# A minibinder for a LysR substrate-binding domain

The target is a LysR substrate-binding domain-containing protein from Citrobacter sp.

Target sequence: MLISYSPLHNQNLTVRKVKRVWMDVFATPEFSKRHPFTTPEELALYPFILLSSMTDYSYNNVLGFIHVEAAEIEIVTVSGELSFDNIYTAINCCRNGMGYLLTSQLLLKNTMGIISTLPSEWEGFIDCYIIYRNRKNLPLCVQRLLDYIIELMTEGWRPNK

Starting binder: SLSEFMRILRRYVDFVKENPDPYRRTVLLYFANALEAYALGDYDEARDYLNDGRNYFPDPDVDAFAGEMLDVVN

A model of the two together, with the target as the first chain:
Amino acid sequence: MLISYSPLHNQNLTVRKVKRVWMDVFATPEFSKRHPFTTPEELALYPFILLSSMTDYSYNNVLGFIHVEAAEIEIVTVSGELSFDNIYTAINCCRNGMGYLLTSQLLLKNTMGIISTLPSEWEGFIDCYIIYRNRKNLPLCVQRLLDYIIELMTEGWRPNK
Amino acid sequence: SLSEFMRILRRYVDFVKENPDPYRRTVLLYFANALEAYALGDYDEARDYLNDGRNYFPDPDVDAFAGEMLDVVN
């Protein structure tokens, strides 16, 4: 059972779109001053801290942004030399001024030294999928627990807006 | 045993429900994959999922639950 930002090609896997998770772009004030942007497209010009966890791709470098009023979606492919498989290491890297980071504002609520940099007319997002195997060959008690976990995971992840 | 693994995972489910957090919920998927692998006898895969989960979100509670399940697999 995986969260993925794209479907896998294996026919023994079930792919279920869970939801869209709303995100923001963070950096230190000093990094942000040296790398100014007014549109998400410009983020492709600057170093980005990459996260690779829970995807079938090595990097989460294809980012989605929606213009709040126009409802226009802008897809930005970012790049960076730093890639991590856990969010806390990525936040520490961001806190050290090493790049922009896309993540949830709730996680950074008590983190000093980094700021939200995305202009208010834009919102960042990640689409999430649950990918799991056919479970007919498992004991019934295991199947029931896995189904409960899947149901729990399809509840809202979005912070209150 | 499978029942021991499931008991630990149910405790983690309860922990996530009582302490909601997007990243703790994400780790739950890693642990669910570990249970599936363990139930199928794929013990190396189960260990990989448990370690990937605690590496994803290195929280002290996540690490403790992963350690308990790793002890069951080993």
């Amino acid at each position: 059972m995986l969260i993925s930002y794209s479907p896998l090609h294996n026919q023994n896997l079930t792919v279920r779109k869970v939801k869209r998770v709303w995100m923001d772009v963070f950096a230190t004030p000093e990094f942000s001053k040296r790398h100014p942007f007014t549109t998400p497209e410009e983020l492709a010009l600057y170093p980005f801290i990459l996260l690779s966890s829970m995807t079938d791709y090595s990097y989460n470098n294809v980012l989605g942004f929606i213009h709040v009023e126009a409802a226009e979606i802008e897809i930005v492919t970012v790049s960076g030399e730093l890639s991590f498989d856990n969010i806390y290491t990525a936040i520490n890297c961001c806190r050290n001024g090493m790049g922009y980071l896309l993540t949830s504002q709730l996680l950074l609520k008590n983190t000093m030294g980094i700021i939200s940099t995305l202009p208010s007319e834009w919102e960042g997002f990640i689409d999430c999928y649950i990918i799991y195997r056919n479970r007919k060959n498992l004991p019934l008690c295991v199947q029931r627990l896995l189904d409960y976990i899947i149901e729990l995971m399809t509840e809202g992840w979005r912070p209150n807006k | 045993s499978l029942s021991e693994f499931m008991r630990i995972l149910r405790r983690y489910v309860d922990f996530v429900k009582e302490n909601p957090d997007p990243y703790r919920r994400t780790v739950l998927l890693y642990f669910a994959n570990a249970l599936e692998a363990y139930a199928l006898g794929d013990y190396d895969e189960a260990r990989d999922y448990l370690n990937d989960g605690r590496n994803y979100f290195p929280d002290p509670d996540v690490d403790a639950f992963a350690g308990e399940m790793l002890d069951v697999v080993n």

All structures here are computer models, and the binding outcomes drawn from them are predictions, not measurements.

## Around the target's V142 and M54

Does A to I at position 39, in the binder's helix 2, compromise predicted binding? Yes, it does. Isoleucine rests on target V142 just as alanine does, but binder A32, L35 and L40 each lose a contact. The bulkier side chain probably holds the helix away from the target, and A39 stays.

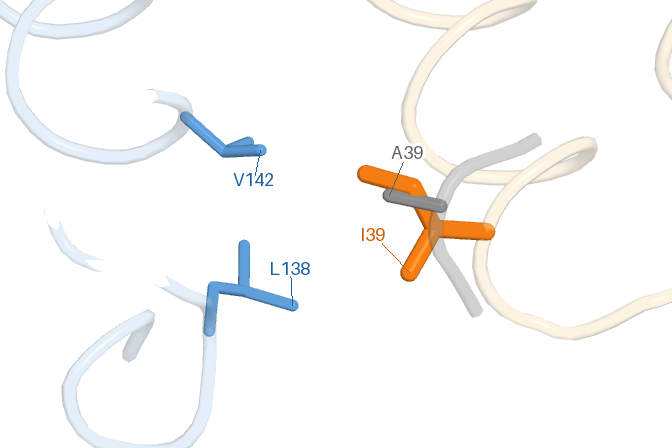
A to I at position 39 beside target L138 and V142, with the old side chain gray, the new one orange and target residues blue. Throughout, dashed lines are the polar contacts of just the one model drawn; the text goes by what most predictions agree on, which may be fewer bonds.

Will D to R at position 52, in helix 3, let the binder engage more strongly? Yes, the model predicts so. Aspartate has no lasting target contact, whereas the longer arginine hydrogen-bonds to the backbone of target M54. That reach may explain the gain, although contacts also change along helix 2. R52 enters the working design.

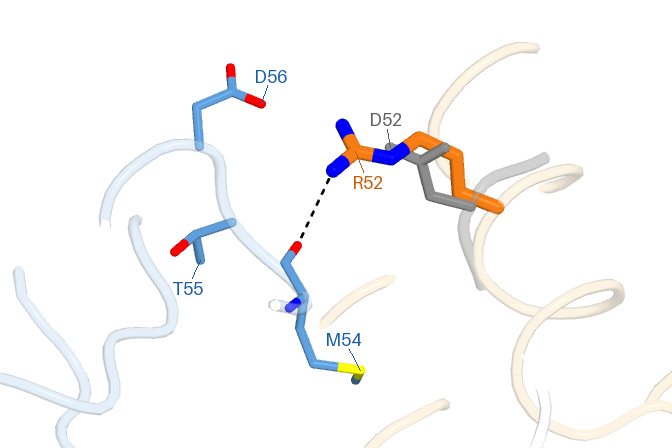
D to R at position 52, with target M54, T55 and D56.

Is A to Y at position 39 affinity-enhancing, affinity-reducing or neutral? It is predicted to reduce affinity sharply. The ring lies against target L138 and P139 instead of V142, and binder L35 and L40 lose contacts again. The site seems too tight for it, so alanine remains.

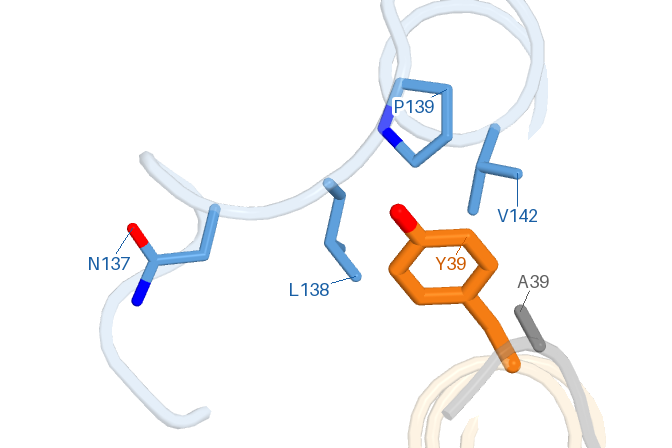
A to Y at position 39, with target L138, P139 and V142.

Is L to R at position 35, in helix 2, likely to harm binding? Yes, severely, and the model cannot place this variant reliably. Leucine nestles against target V142 and L145, a nonpolar patch where burying a charge is probably costly. L35 is kept.

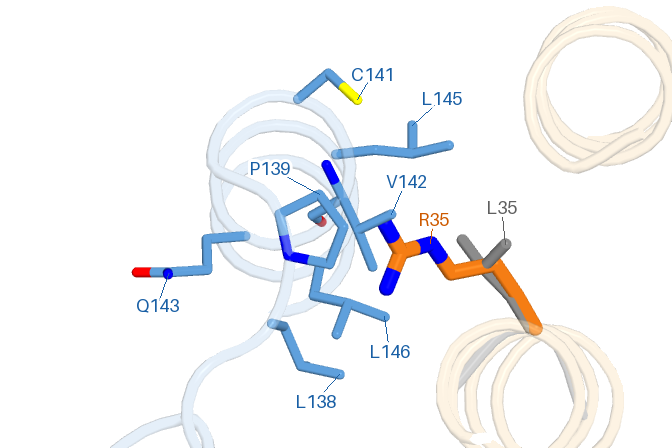
L to R at position 35, overlaid on the working design's pose, with target V142, L145 and L146.

## The first half of binder helix 2

In which direction does L to F at position 29 push predicted binding? Downward. Leucine touches target I3, I130 and M153, while phenylalanine keeps only I3 and M153. Binder Y23 also loses its hydrogen bonds to target T103 and S104, though it finds another at L107. The rigid ring may fit less well, and the mutation is dropped.

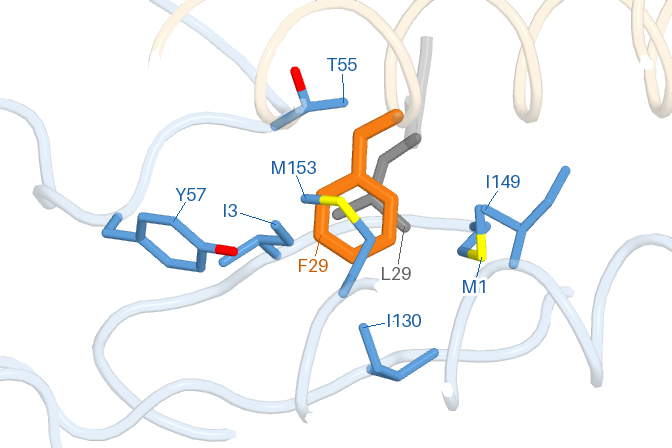
L to F at position 29, with target I3, I130 and M153.

Which way does L to I at position 28 shift affinity? Neither way, by the prediction. Isoleucine preserves the contact with target I149 and adds W157, while binder V13, A32 and L35 each give up a contact. These changes may cancel, and the working design retains leucine.

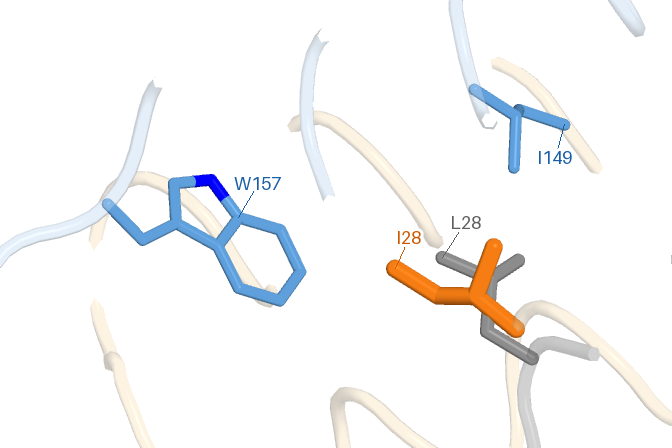
L to I at position 28, with target I149 and W157.

Does P to V at position 22 compromise binding? Yes, in the model. Proline sits against target V21 and S104, but valine leaves both for W157. Proline often suits the first turn of a helix, so its shape and rigidity may both help here. It stays.

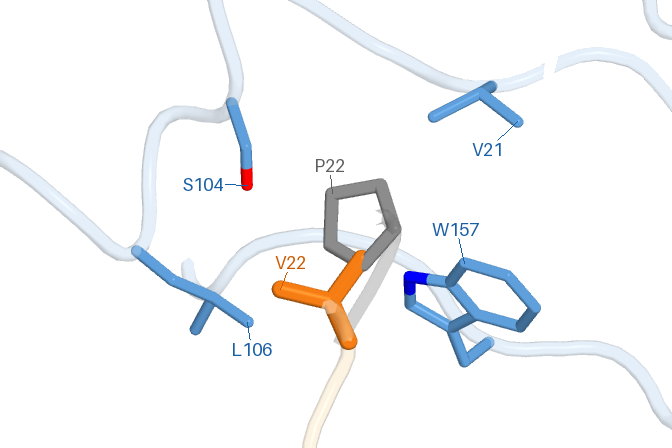
P to V at position 22, with target V21, S104 and W157.

## Where binder helices 1 and 2 meet the target

Will V to Q at position 13, in helix 1, together with E to T at position 36, in helix 2, make the binder engage more strongly? No, predicted binding is much weaker. Valine lies against target Y148 and I149, which the polar glutamine only grazes. Threonine loses glutamate's hydrogen bond to the target's M1 backbone and merely brushes L138. Either mutation could be responsible, and neither is kept.

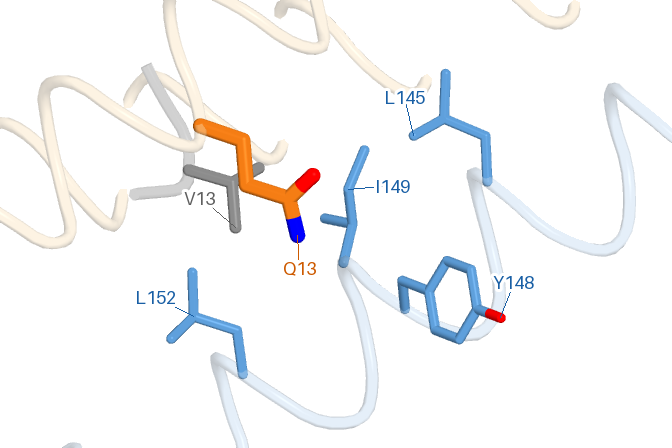
V to Q at position 13, one of this round's two mutations, with target Y148, I149 and L152.

How should V to I at position 13 be categorised? As affinity-reducing, according to the model. Isoleucine meets the same target residues, Y148 and I149, but the binder shifts and its Y23 loses the bonds to target T103 and S104. Even one extra carbon may be too much, so valine stays.

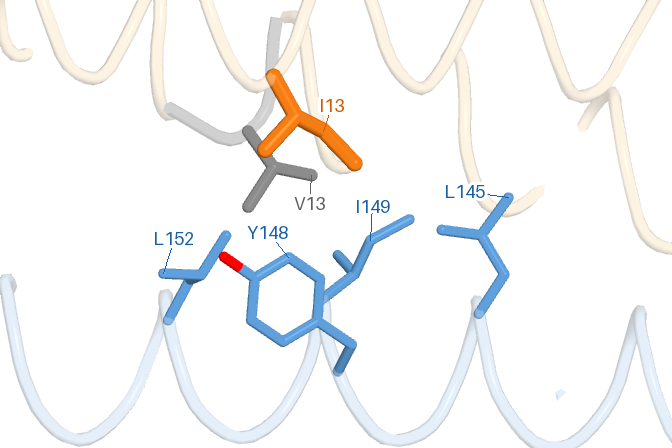
V to I at position 13, with target L145, Y148 and I149.

Is Y to W at position 23, in helix 2, likely to be harmful? No, it is predicted to be about neutral. Tryptophan gives up tyrosine's hydrogen bonds to target T103 and S104, but still covers I87, S104 and L107 and adds L106. Broader packing may offset the lost bonds. The working design keeps tyrosine.

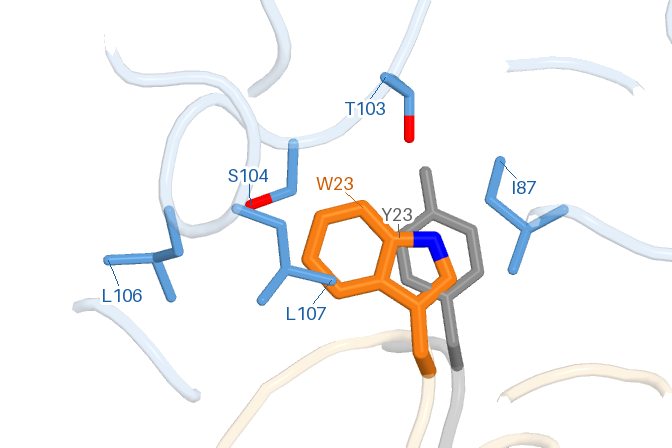
Y to W at position 23, with target I87, T103, S104, L106 and L107.

In which direction does E to G at position 36 push binding? The prediction moves downward. Glycine has no side chain to bond with the target's M1 backbone, it hardly reaches L138, and the binder settles differently. Glutamate's length and polar tip probably matter, and glycine may also loosen the helix. E36 remains.

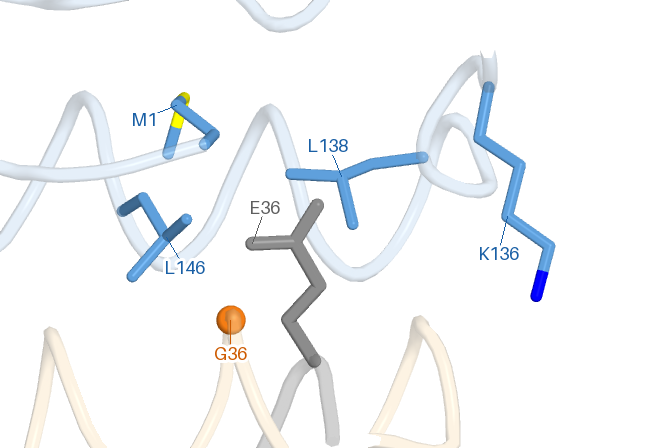
E to G at position 36, with target M1 and L138.

Which way does R to L at position 25, in helix 2, shift affinity? It is predicted to drop. Leucine keeps the contact with target M153 and adds W157, but cannot make arginine's hydrogen bond to the K19 backbone. Binder Y23 also comes away from target S104. The contacts do not single out a cause, and leucine is not adopted.

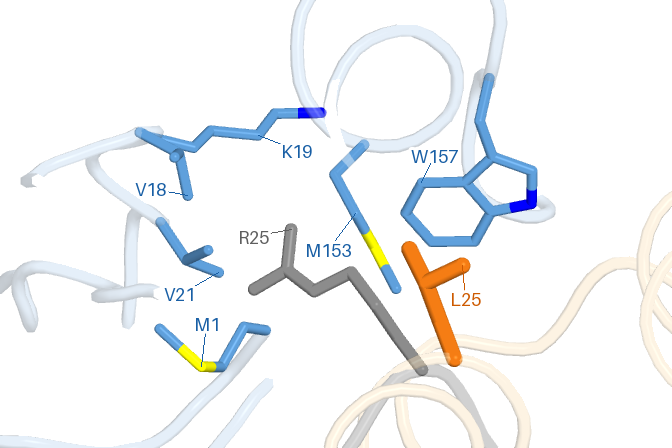
R to L at position 25, with target K19, M153 and W157.

Does A to V at position 39 compromise predicted binding? Yes. Valine adds target L138 and P139 to alanine's contact with V142, yet binder P22 and Y23 lose contacts at the helix's other end. All three larger residues fare worse, suggesting that the helix needs a close approach here. Alanine stays.

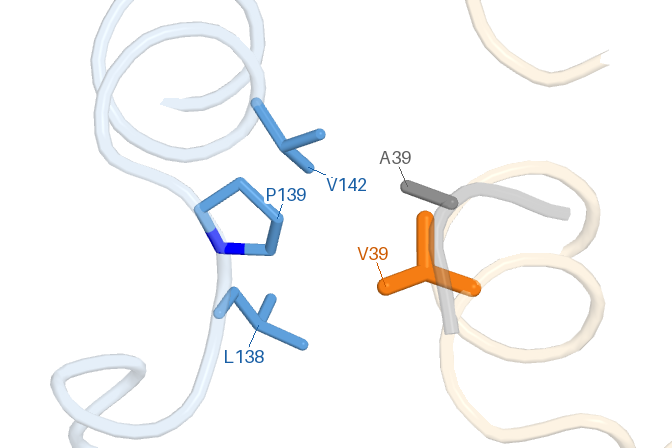
A to V at position 39, with target L138, P139 and V142.

## The binder's loops and their neighbouring helices

Will D to E at position 59, in the loop after helix 3, let the binder engage more strongly? Yes, in the prediction. Aspartate makes no persistent contact, while glutamate lies against target Y88 and hydrogen-bonds to it. The extra carbon plausibly brings the same charge within reach. Binder R52 loses its bond to target M54 in this model, but E59 is carried forward.

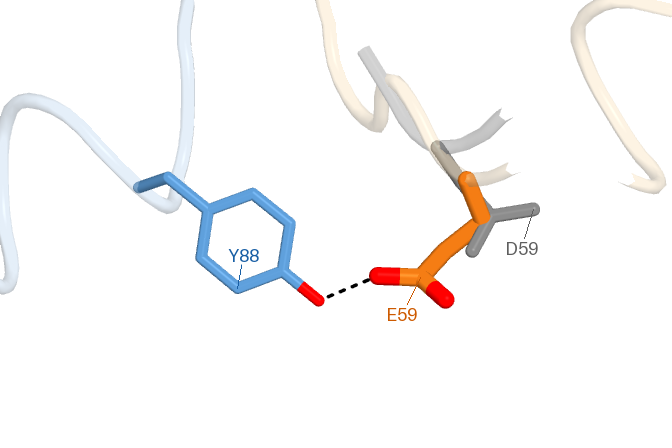
D to E at position 59, with target Y88.

Do D to N at position 21, in the loop before helix 2, and R to I at position 25 together enhance affinity, reduce it or leave it alone? They are predicted to enhance it. Asparagine rests on target L107, where aspartate had no stable partner. Isoleucine gives up arginine's contacts with target V18, K19 and M153 and forms no lasting ones, while binder T26 and L29 gain contacts with target Y5. Removing charge beside L107 or reseating the helix could help, but the credit cannot be divided. Both mutations join the working design.

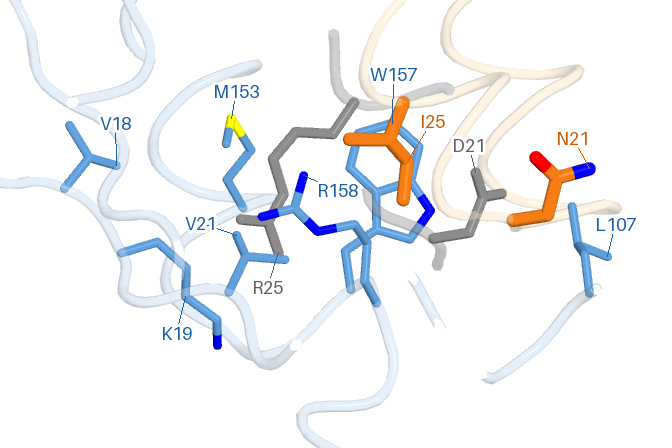
D to N at position 21 and R to I at position 25, with target V18, K19, L107 and M153.

Are I to Q at position 25 and R to M at position 52 together likely to harm binding? Yes, the predicted loss is large. Glutamine gains contacts with target M153 and W157. Methionine, however, only skims target M54, whose backbone arginine is again bonding in the working design. Losing that bond is a plausible cause, though this round cannot separate the two mutations. Both are discarded.

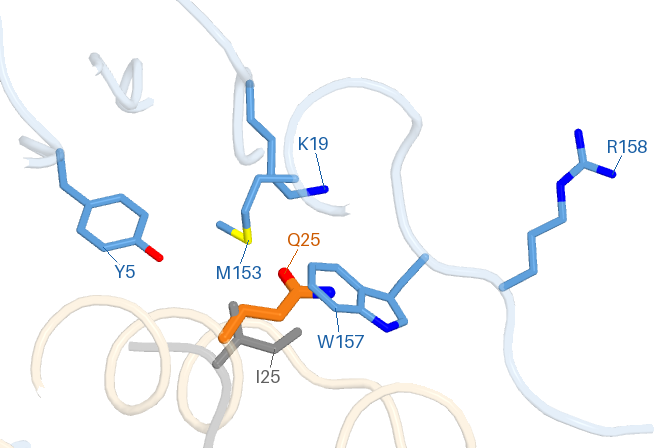
I to Q at position 25, one of this round's two mutations, with target M153 and W157.

## The whole interface

The best design carries N21, I25, R52 and E59, and is predicted to bind far better than the starting binder, with a confidently modelled interface.

Final binder: SLSEFMRILRRYVDFVKENPNPYRITVLLYFANALEAYALGDYDEARDYLNRGRNYFPEPDVDAFAGEMLDVVN

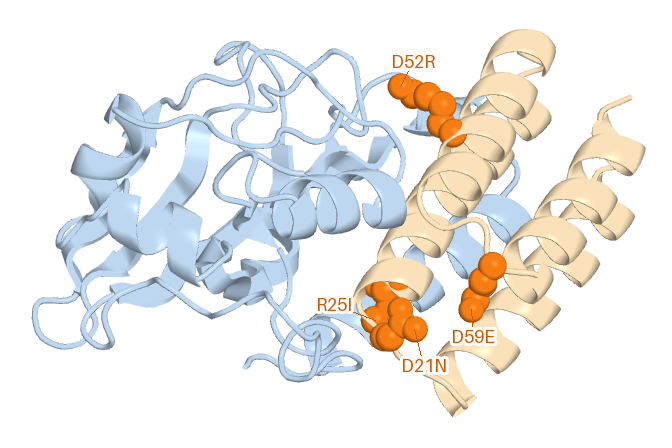
The final complex, with the target pale blue, the binder pale orange and the side chains that differ from the start as orange spheres.

The predictions favor a close, nonpolar fit against the target's V142, L145, Y148 and I149. The binder supplies valine at 13, leucine at 35, alanine at 39 and either leucine or isoleucine at 28, supported by L2, M6, L9 and R10, which were never varied. Nearby, leucine at 29 suits target I3 and M153. Proline at 22 and a large aromatic at 23 cover the region around target I87, S104 and L107.

Around this core, the models favor long polar side chains: glutamate at 36 for target M1 and R133, arginine at 52 for the M54 backbone, and glutamate at 59, although its contact with target Y88 does not persist in the final model. N21 and I25 are supported only as a pair.

The predictions argue against added bulk at binder positions 13, 29 and 39, arginine at 35, glycine at 36, valine at 22 and leucine alone at 25. A side chain that touches more of this target does not necessarily improve predicted binding, so the fit of the whole helix deserves as much attention as the mutated residue.